Tuning a minibinder against a putative nickel-responsive regulator

The target is a putative nickel-responsive regulator from Bacteroidota, or possibly one domain of it. The site is a largely hydrophobic face of beta strands, bordered by charged side chains and the C-terminal tail.

Target sequence: MSLKRFGVSLEDNLLESLDQYVNENGFANRSQAIRFLVEKNVAEKKWQCNHIVAGTIILMYDQVKKEIASRIADIQQNYQDVILSSSQYYVNRNFCLHIATVMGTAYRLTELSDRLTTIKGLKHGKLVMSRAD

Starting binder, 81 residues: GEEELIERYAEVARERQRSLRRLARLLRRLRAVARDGGEEEEIRVLLEVVETQARIGVAAFVMLRLAVARARARRERRRRQ

Modelled complex:
């Protein structure tokens, strides 16, 4: 695709830092350094998303709302590859606590957690995780 | 390398220990809240207990994975000698 040009305004101290970076790393110009920094940032975000993590998803909901339990099951069916175990606990007469232990890429676990924790009517939803690779 | 695995294991172990201390504090709070507090506060403390237990379990699982990785690295090094 074609290159695009744009202008940018930076505070003096940031521009000095950019020029020092250009010089120290042997870039031909500011544009080359900026391209490198953007590419590096994109690569780092992709790398962080691809780490293997272990985690626990914690959901709490009113146990009379059976549609929530069905929705959890439907979502988890599409993520069986990352689910190690799934358990339900009945906390007093009113609440069900659903706990799923999971392991997979940070991207996939975050996707699962987002789908589960945004179910309408939940009282609580959280993913606890730690890097496992 | 093997040294990185040892350091990561120690880091996760420290996190687990901090979570265990937090759990002890939460259980003391739970007793006080169950005696004197309302239902909403009791549920909030119970959710913190559940979260803290989850952190302890995840840490233990990660420590196991790191120990297996370290054992494999040691076996591979010995095979090359």
């Amino acid at each position: 695709m074609s290159l695009k040009r744009f202008g940018v305004s930076l505070e003096d101290n940031l521009l000095e830092s950019l020029d020092q970076y250009v010089n120290e790393n042997g870039f031909a110009n500011r544009s080359q350094a900026i391209r490198f920094l953007v590419e590096k940032n994109v690569a780092e975000k992709k790398w962080q998303c691809n780490h293997i993590v272990a985690g626990t998803i914690i959901l709490m909901y009113d146990q009379v709302k059976k549609e929530i339990a069905s929705r959890i099951a439907d979502i988890q069916q599409n993520y069986q590859d990352v689910i190690l175990s799934s358990s339900q606990y009945y906390v007093n007469r009113n609440f069900c606590l659903h706990i799923a232990t999971v392991m997979g890429t940070a991207y996939r676990l975050t996707e699962l957690s987002d789908r589960l924790t945004t179910i309408k009517g939940l009282k609580h939803g959280k993913l606890v995780m730690s890097r496992a690779d | 390398g093997e040294e990185e695995l040892i350091e990561r294991y120690a880091e996760v172990a420290r996190e687990r220990q901090r979570s265990l201390r937090r759990l002890a504090r939460l259980l003391r709070r739970l007793r006080a809240v169950a005696r004197d507090g309302g239902e909403e506060e009791e549920i909030r403390v119970l959710l913190e207990v559940v979260e803290t237990q989850a952190r302890i379990g995840v840490a233990a699982f990660v420590m196991l994975r790191l120990a297996v990785a370290r054992a494999r690295a040691r076996r591979e090094r010995r095979r090359r000698q």

The binder lays its second helix across these strands, presenting Ile43, Leu47, Val50, Ala54, Val58 and Phe61. Its Glu51 forms a salt bridge with target Lys126, while Arg8, on its first helix, reaches the target's tail. All structures and binding outcomes here are computed, not measured. Each trial changes the best binder so far, called the parent sequence.

Trial 1. Problem: Predict the consequence of Arg55Glu for target engagement. Solution: Probably no real change. Binder Arg55, on the second helix, rests against target Val128 near the positively charged Lys126. Glutamate removes that pairing of like charges and still meets Val128, but binder Phe61 loses contact with target Leu84. These effects may cancel, and the parent sequence stays.

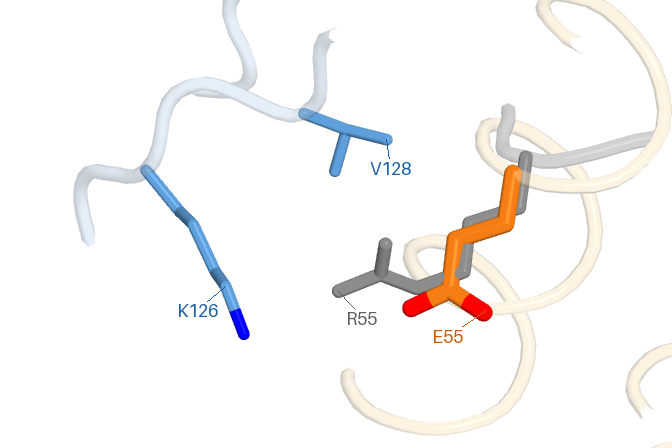
Arg55Glu near target Lys126 and Val128, with the old side chain in gray, the new one in orange and target residues in blue. Only one of the repeated predictions is pictured each time, with dashes for its possible hydrogen bonds; some don't hold up in repeat predictions, and the text doesn't count them.

Trial 2. Problem: Could Arg8Lys/Val62Gly/Arg65Met give the binder a tighter hold? Solution: No, a looser hold is predicted. In the parent sequence, Arg8 and Arg65 hydrogen-bond to the backbone of target Asp133 and Ala132, respectively, and Val62 leans on that same alanine. The variant cannot be placed reliably, so a weakened grip on the tail is only an inference.

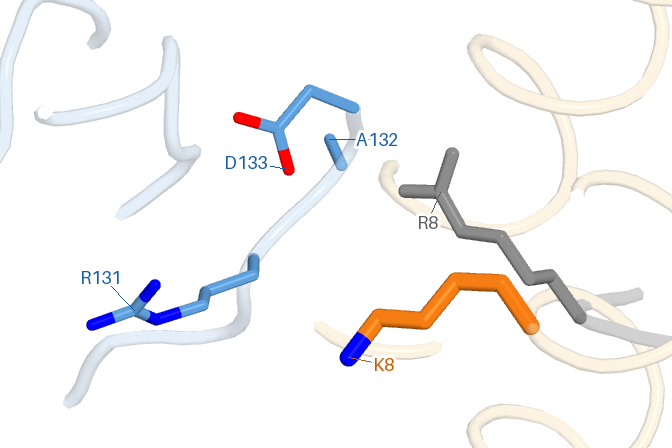
Arg8Lys beside target Arg131, Ala132 and Asp133.

Trial 3. Problem: Does Leu47His lose or gain affinity relative to the parent sequence? Solution: It loses predicted affinity. Binder Leu47 nestles against target Met60 and His124, whereas the histidine variant finds no dependable binding arrangement. A polar, rigid ring probably suits this patch less well than leucine's hydrocarbon branch.

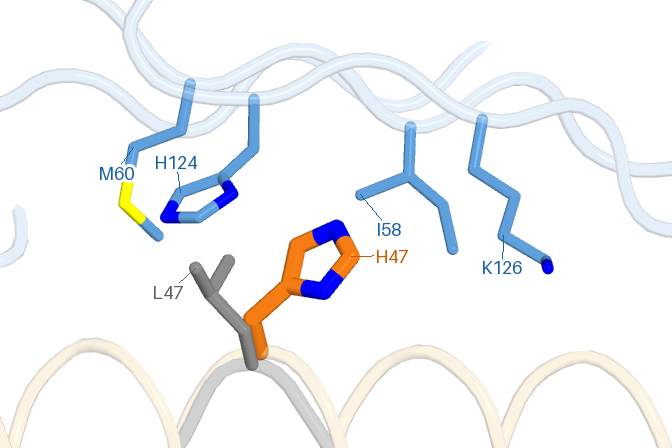
Leu47His among target Ile58, Met60, His124 and Lys126.

Trial 4. Problem: What is the expected affinity change for Arg8Trp/Val62Gln? Solution: A large decrease. Binder Arg8 had bonded to the backbone of target Asp133, and binder Val62 had touched target Ala132. The new contacts are uncertain. A bulky ring and a longer polar side chain may fit poorly against the tail, but their effects cannot be separated.

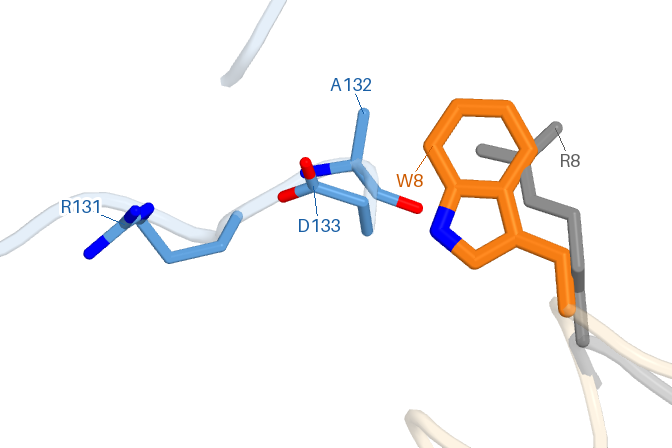
Arg8Trp next to target Arg131, Ala132 and Asp133.

Trial 5. Problem: Predict how Gly37Ala/Arg55Glu affects engagement. Solution: Probably much weaker engagement, with no trustworthy placement on the target. Arg55Glu alone was neutral and preserved contact with target Val128, so suspicion falls on Gly37Ala or the combination. Binder Gly37 makes no lasting target contact, but it sits in a loop, where glycine's flexibility may help the helices come together.

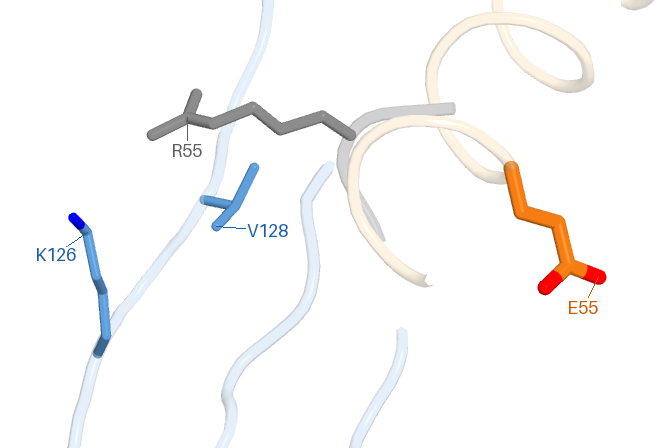
Arg55Glu near target Lys126 and Val128, with the variant laid onto the earlier design's pose.

Trial 6. Problem: Could Arg8Leu/Val50Glu/Arg55Gly tighten the hold? Solution: No, the modelled hold is far looser, and the bound arrangement is unresolved. Binder Val50 had covered target Ile58 and Leu97, where burying a carboxylate should be costly. Leucine also lacks Arg8's hydrogen-bonding group, and glycine offers target Val128 no side chain. Any of these could contribute.

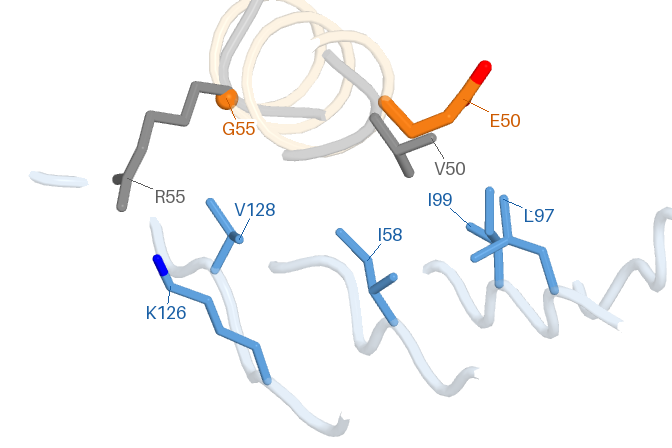
Val50Glu and Arg55Gly with target Ile58, Leu97, Ile99, Lys126 and Val128.

Trial 7. Problem: Can you tell whether Phe61Leu loses or gains affinity? Solution: It gains predicted affinity. On the binder's second helix, Phe61 touches target Ala54, Leu84 and Met103. Leucine gives up Leu84 and keeps the others, suggesting that a smaller hydrophobic side chain fits more comfortably despite its shorter reach. Phe61Leu enters the parent sequence.

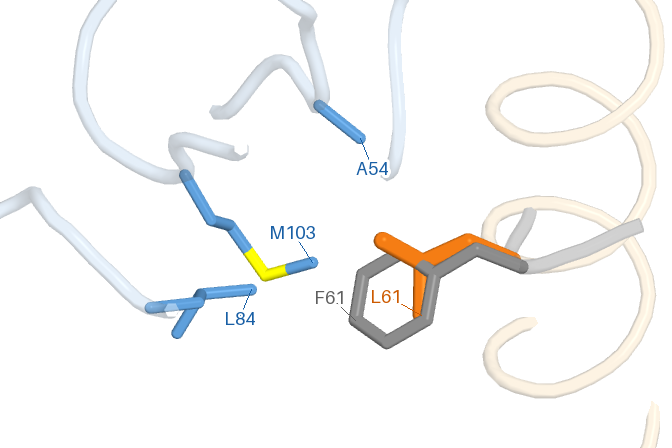
Phe61Leu against target Ala54, Leu84 and Met103.

Trial 8. Problem: What affinity change is expected from Ala24Pro/Val68Ala? Solution: A large increase. Neither position, on the first and second helix respectively, steadily touches the target before or after. Elsewhere, binder Arg8 trades its hydrogen bond to the target Asp133 backbone for one to Ser130 and settles against Arg131, while binder Leu66 meets target Asp133. Proline can bend a helix, so the pair may subtly reshape the binder. Both changes carry forward.

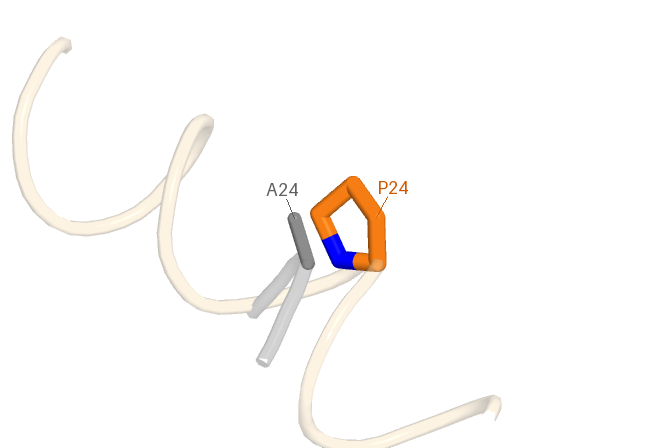
Ala24Pro, with no target residue close enough to be drawn.

Trial 9. Problem: Predict the consequence of Ala10Arg/Leu61Phe/Ala71Glu. Solution: Probably weaker engagement. Binder positions 10 and 71 remain off the interface. The restored Phe61 meets target Ala54 and Met103 just as leucine did, but binder Arg65 no longer nestles against target Ala132. This agrees with the earlier preference for leucine, although the other changes may share the blame.

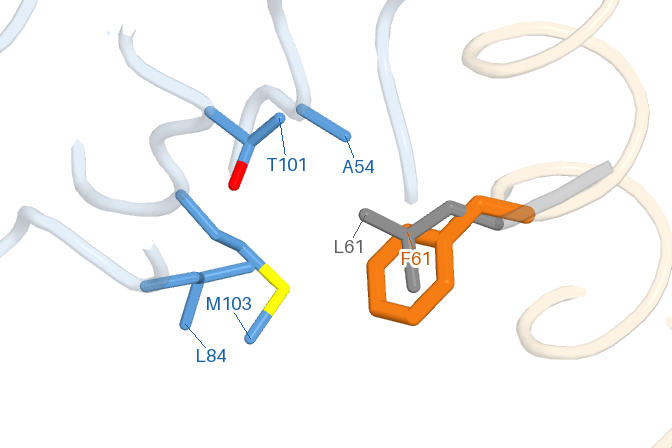
Leu61Phe with target Ala54, Leu84, Thr101 and Met103.

Trial 10. Problem: Could Glu42Trp/Arg65Gln give a tighter hold? Solution: Yes, a tighter hold is predicted. Early in the binder's second helix, Glu42 had no stable partner, whereas tryptophan reaches target Val91 and Asn92. Binder Glu39 also comes against target Phe95. Binder Gln65 retains target Met103 but loses arginine's packing and hydrogen bond with Ala132. The added aromatic surface plausibly outweighs that loss, and both changes are kept.

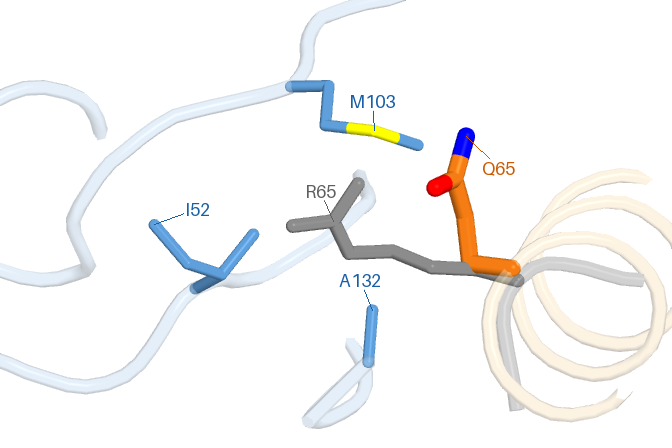
Arg65Gln near target Ile52, Met103 and Ala132.

Trial 11. Problem: Does Ala32Arg/Ala73Val lose or gain affinity? Solution: Neither, according to the prediction. These binder positions, on the first and second helix respectively, make no persistent target contact with either the old or the new side chains, which may explain the tolerance. The parent sequence stands.

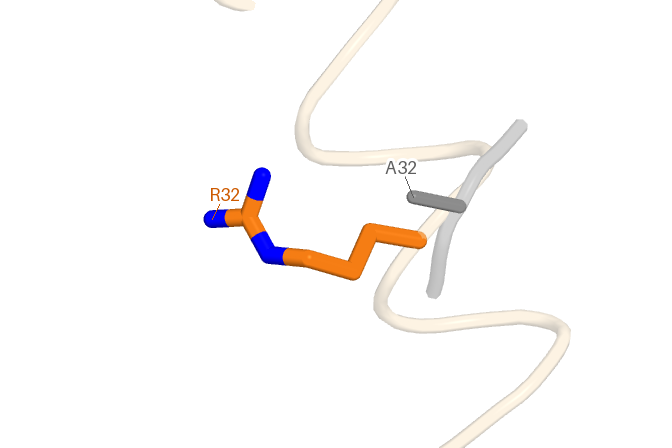
Ala32Arg, with no target residue near enough to show.

Trial 12. Problem: What is the expected affinity change for Arg55Glu/Leu64Arg/Gln65Arg? Solution: An increase. Binder Arg65 spans target Ile52, Met103 and Ala132, where glutamine reached only Met103. Binder Glu55 stays against target Val128 without placing a positive charge beside Lys126, and binder position 64 remains out of contact. Arginine's reach and the charge relief may both help, though neither is isolated here. All three changes join the parent sequence.

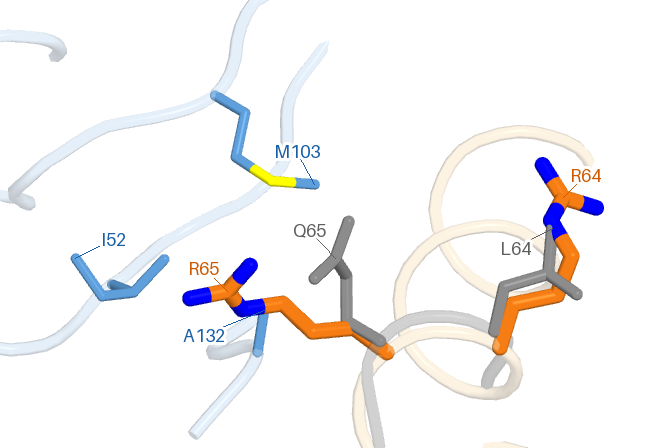
Gln65Arg and Leu64Arg with target Ile52, Met103 and Ala132.

Trial 13. Problem: Predict what Leu46Arg does to engagement. Solution: Probably little or nothing. Binder Leu46 only grazes target Met60 and Val91, and arginine brushes these and Leu97 just as lightly, suggesting a forgiving edge position. Binder Trp42 picks up target Arg93 and Phe95 without apparent benefit, and the change is not kept.

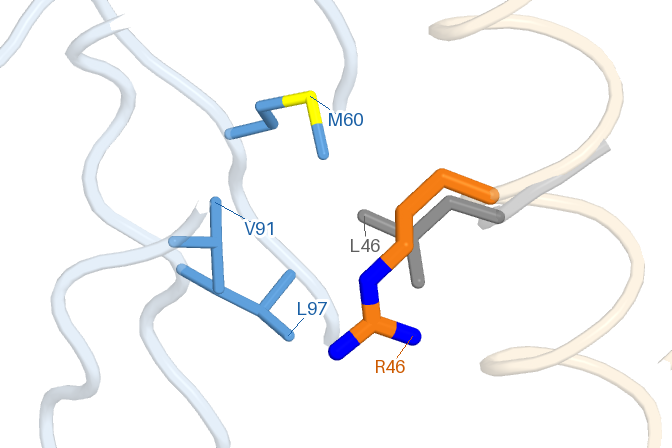
Leu46Arg beside target Met60, Val91 and Leu97.

Trial 14. Problem: Could Glu39Phe/Leu47Arg/Glu55Ser strengthen the hold? Solution: No, the computed hold is far looser. Binder Phe39 still meets target Phe95, but Arg47 loses target Met60 while keeping His124, and binder Ser55 scarcely reaches target Val128. The binder also loses Glu51's salt bridge to target Lys126 and Arg8's packing against target Arg131, although its Leu46 now presses on target Met60. Putting a charge in Leu47's place is one likely cause.

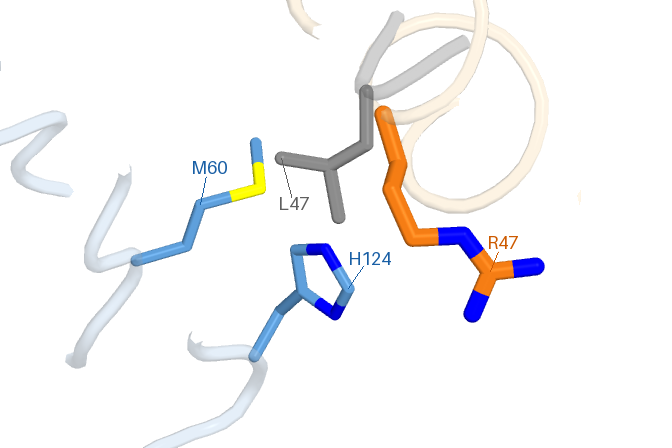
Leu47Arg near target Met60 and His124, with the old binder laid onto the new pose.

Trial 15. Problem: Would Arg8Tyr/Leu47Asn lose or gain affinity? Solution: It is predicted to lose a great deal, and no convincing complex emerges. Binder Arg8 had hydrogen-bonded to target Ser130 and the Arg131 backbone, an arrangement tyrosine is unlikely to reproduce. Small, polar asparagine probably cannot cover target Met60 and His124 as leucine does, echoing the earlier replacements at binder position 47.

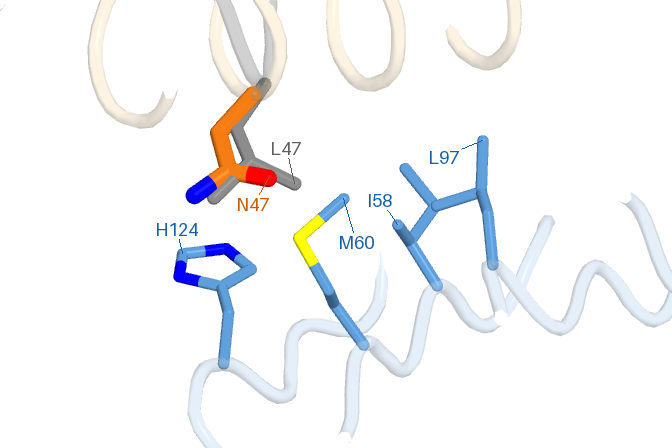
Leu47Asn with target Ile58, Met60, Leu97 and His124, the variant laid onto the earlier design's pose.

Trial 16. Problem: What affinity change should we expect from Ala54Met? Solution: A predicted decrease. The binder's Ala54 sits midway along the contact helix, against target Thr56 and Val128. Methionine keeps Thr56 but exchanges Val128 for Ile58. Both side chains are hydrophobic, so size is the likely issue: alanine may let the helix lie closer to the strands.

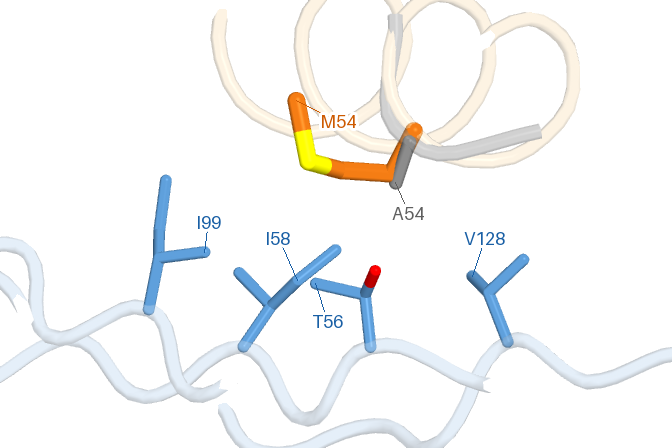
Ala54Met among target Thr56, Ile58, Ile99 and Val128.

Trial 17. Problem: Predict the effect of Glu39Asn/Trp42Asn/Val62Asn on engagement. Solution: Probably much weaker engagement. In the parent sequence, Glu39 lies against target Phe95, Trp42 against target Val91 and Asn92, and Val62 along target Ser130, Arg131 and Ala132. The variant's placement is too uncertain to read, but short polar side chains may undermine packing at both ends of the interface.

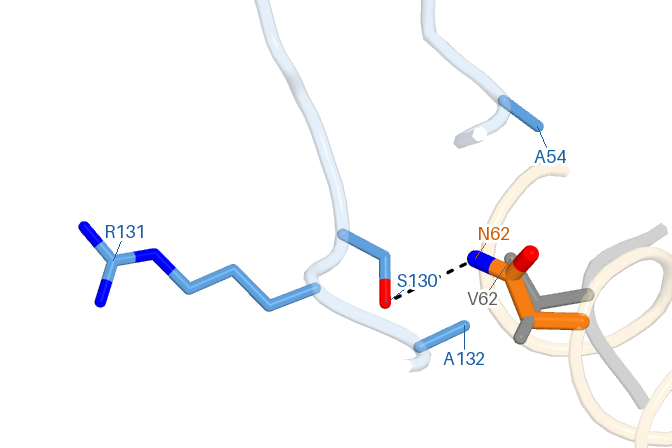
Val62Asn near target Ala54, Ser130, Arg131 and Ala132.

Trial 18. Problem: Could Arg8Lys/Glu39Asn/Leu46Phe give a tighter hold? Solution: No, a looser one is predicted. Binder Phe46 sits firmly against target Met60, Val91 and Leu97, where leucine made only glancing contact. However, binder Lys8 loses arginine's hydrogen bonds and merely skims target Arg131, while binder Asn39 lets go of target Phe95. The losses appear to outweigh the new packing, so the parent sequence stays.

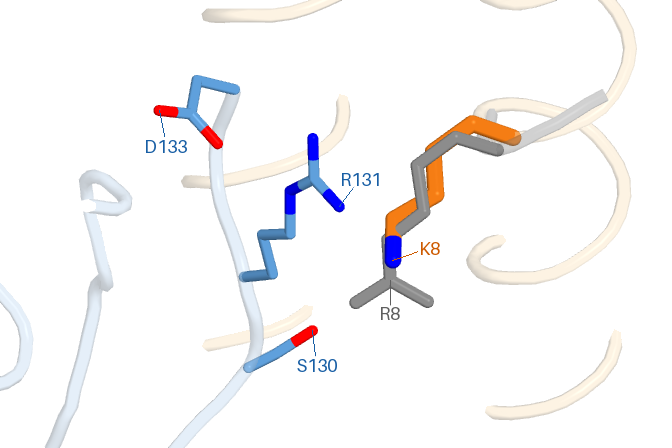
Arg8Lys beside target Ser130, Arg131 and Asp133.

The best design is the one from trial 12, with a confidently modelled interface and predicted binding far better than at the start. It carries Ala24Pro/Glu42Trp/Arg55Glu/Phe61Leu/Leu64Arg/Val68Ala, with position 65 back at its original arginine.

Final sequence: GEEELIERYAEVARERQRSLRRLPRLLRRLRAVARDGGEEEWIRVLLEVVETQAEIGVAALVMRRLAAARARARRERRRRQ

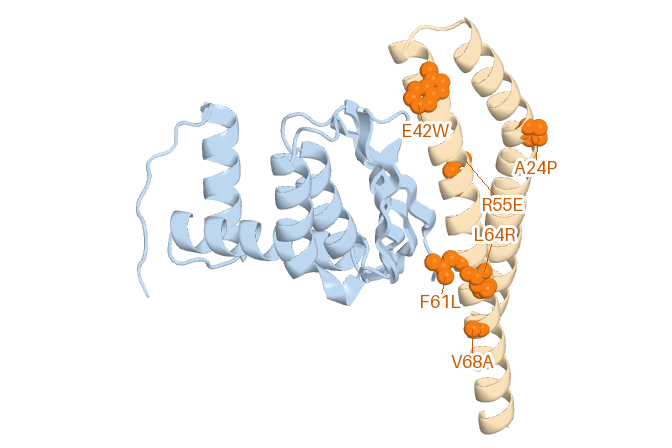
The final complex, with the target in pale blue, the binder in pale orange and side chains that differ from the start as orange spheres.

For this target, the predictions favor a helix with a closely fitted hydrophobic face. The clearest evidence supports binder Leu47 against target Met60 and His124, a small alanine at binder position 54 over target Thr56 and Val128, and leucine in preference to phenylalanine at binder position 61. The binder's Ile43, Val50 and Val58 complete that face, and its Glu51 pairs with target Lys126, though none of these was tested alone.

At the edges, the evidence comes from combined changes. The favored binder has Glu39 and an aromatic Trp42 near target Phe95 and Val91, and holds the tail region with a hydrogen-bonding Arg8, a compact Val62 and a long Arg65. Its position 55 accepts arginine or glutamate, and Pro24 and Ala68 help as a pair without steady target contact. The predictions argue against polar residues at binder position 47 and added bulk at 54. Less directly, they discourage a charge at 50, replacing Arg8 or Val62, and giving up the loop's Gly37.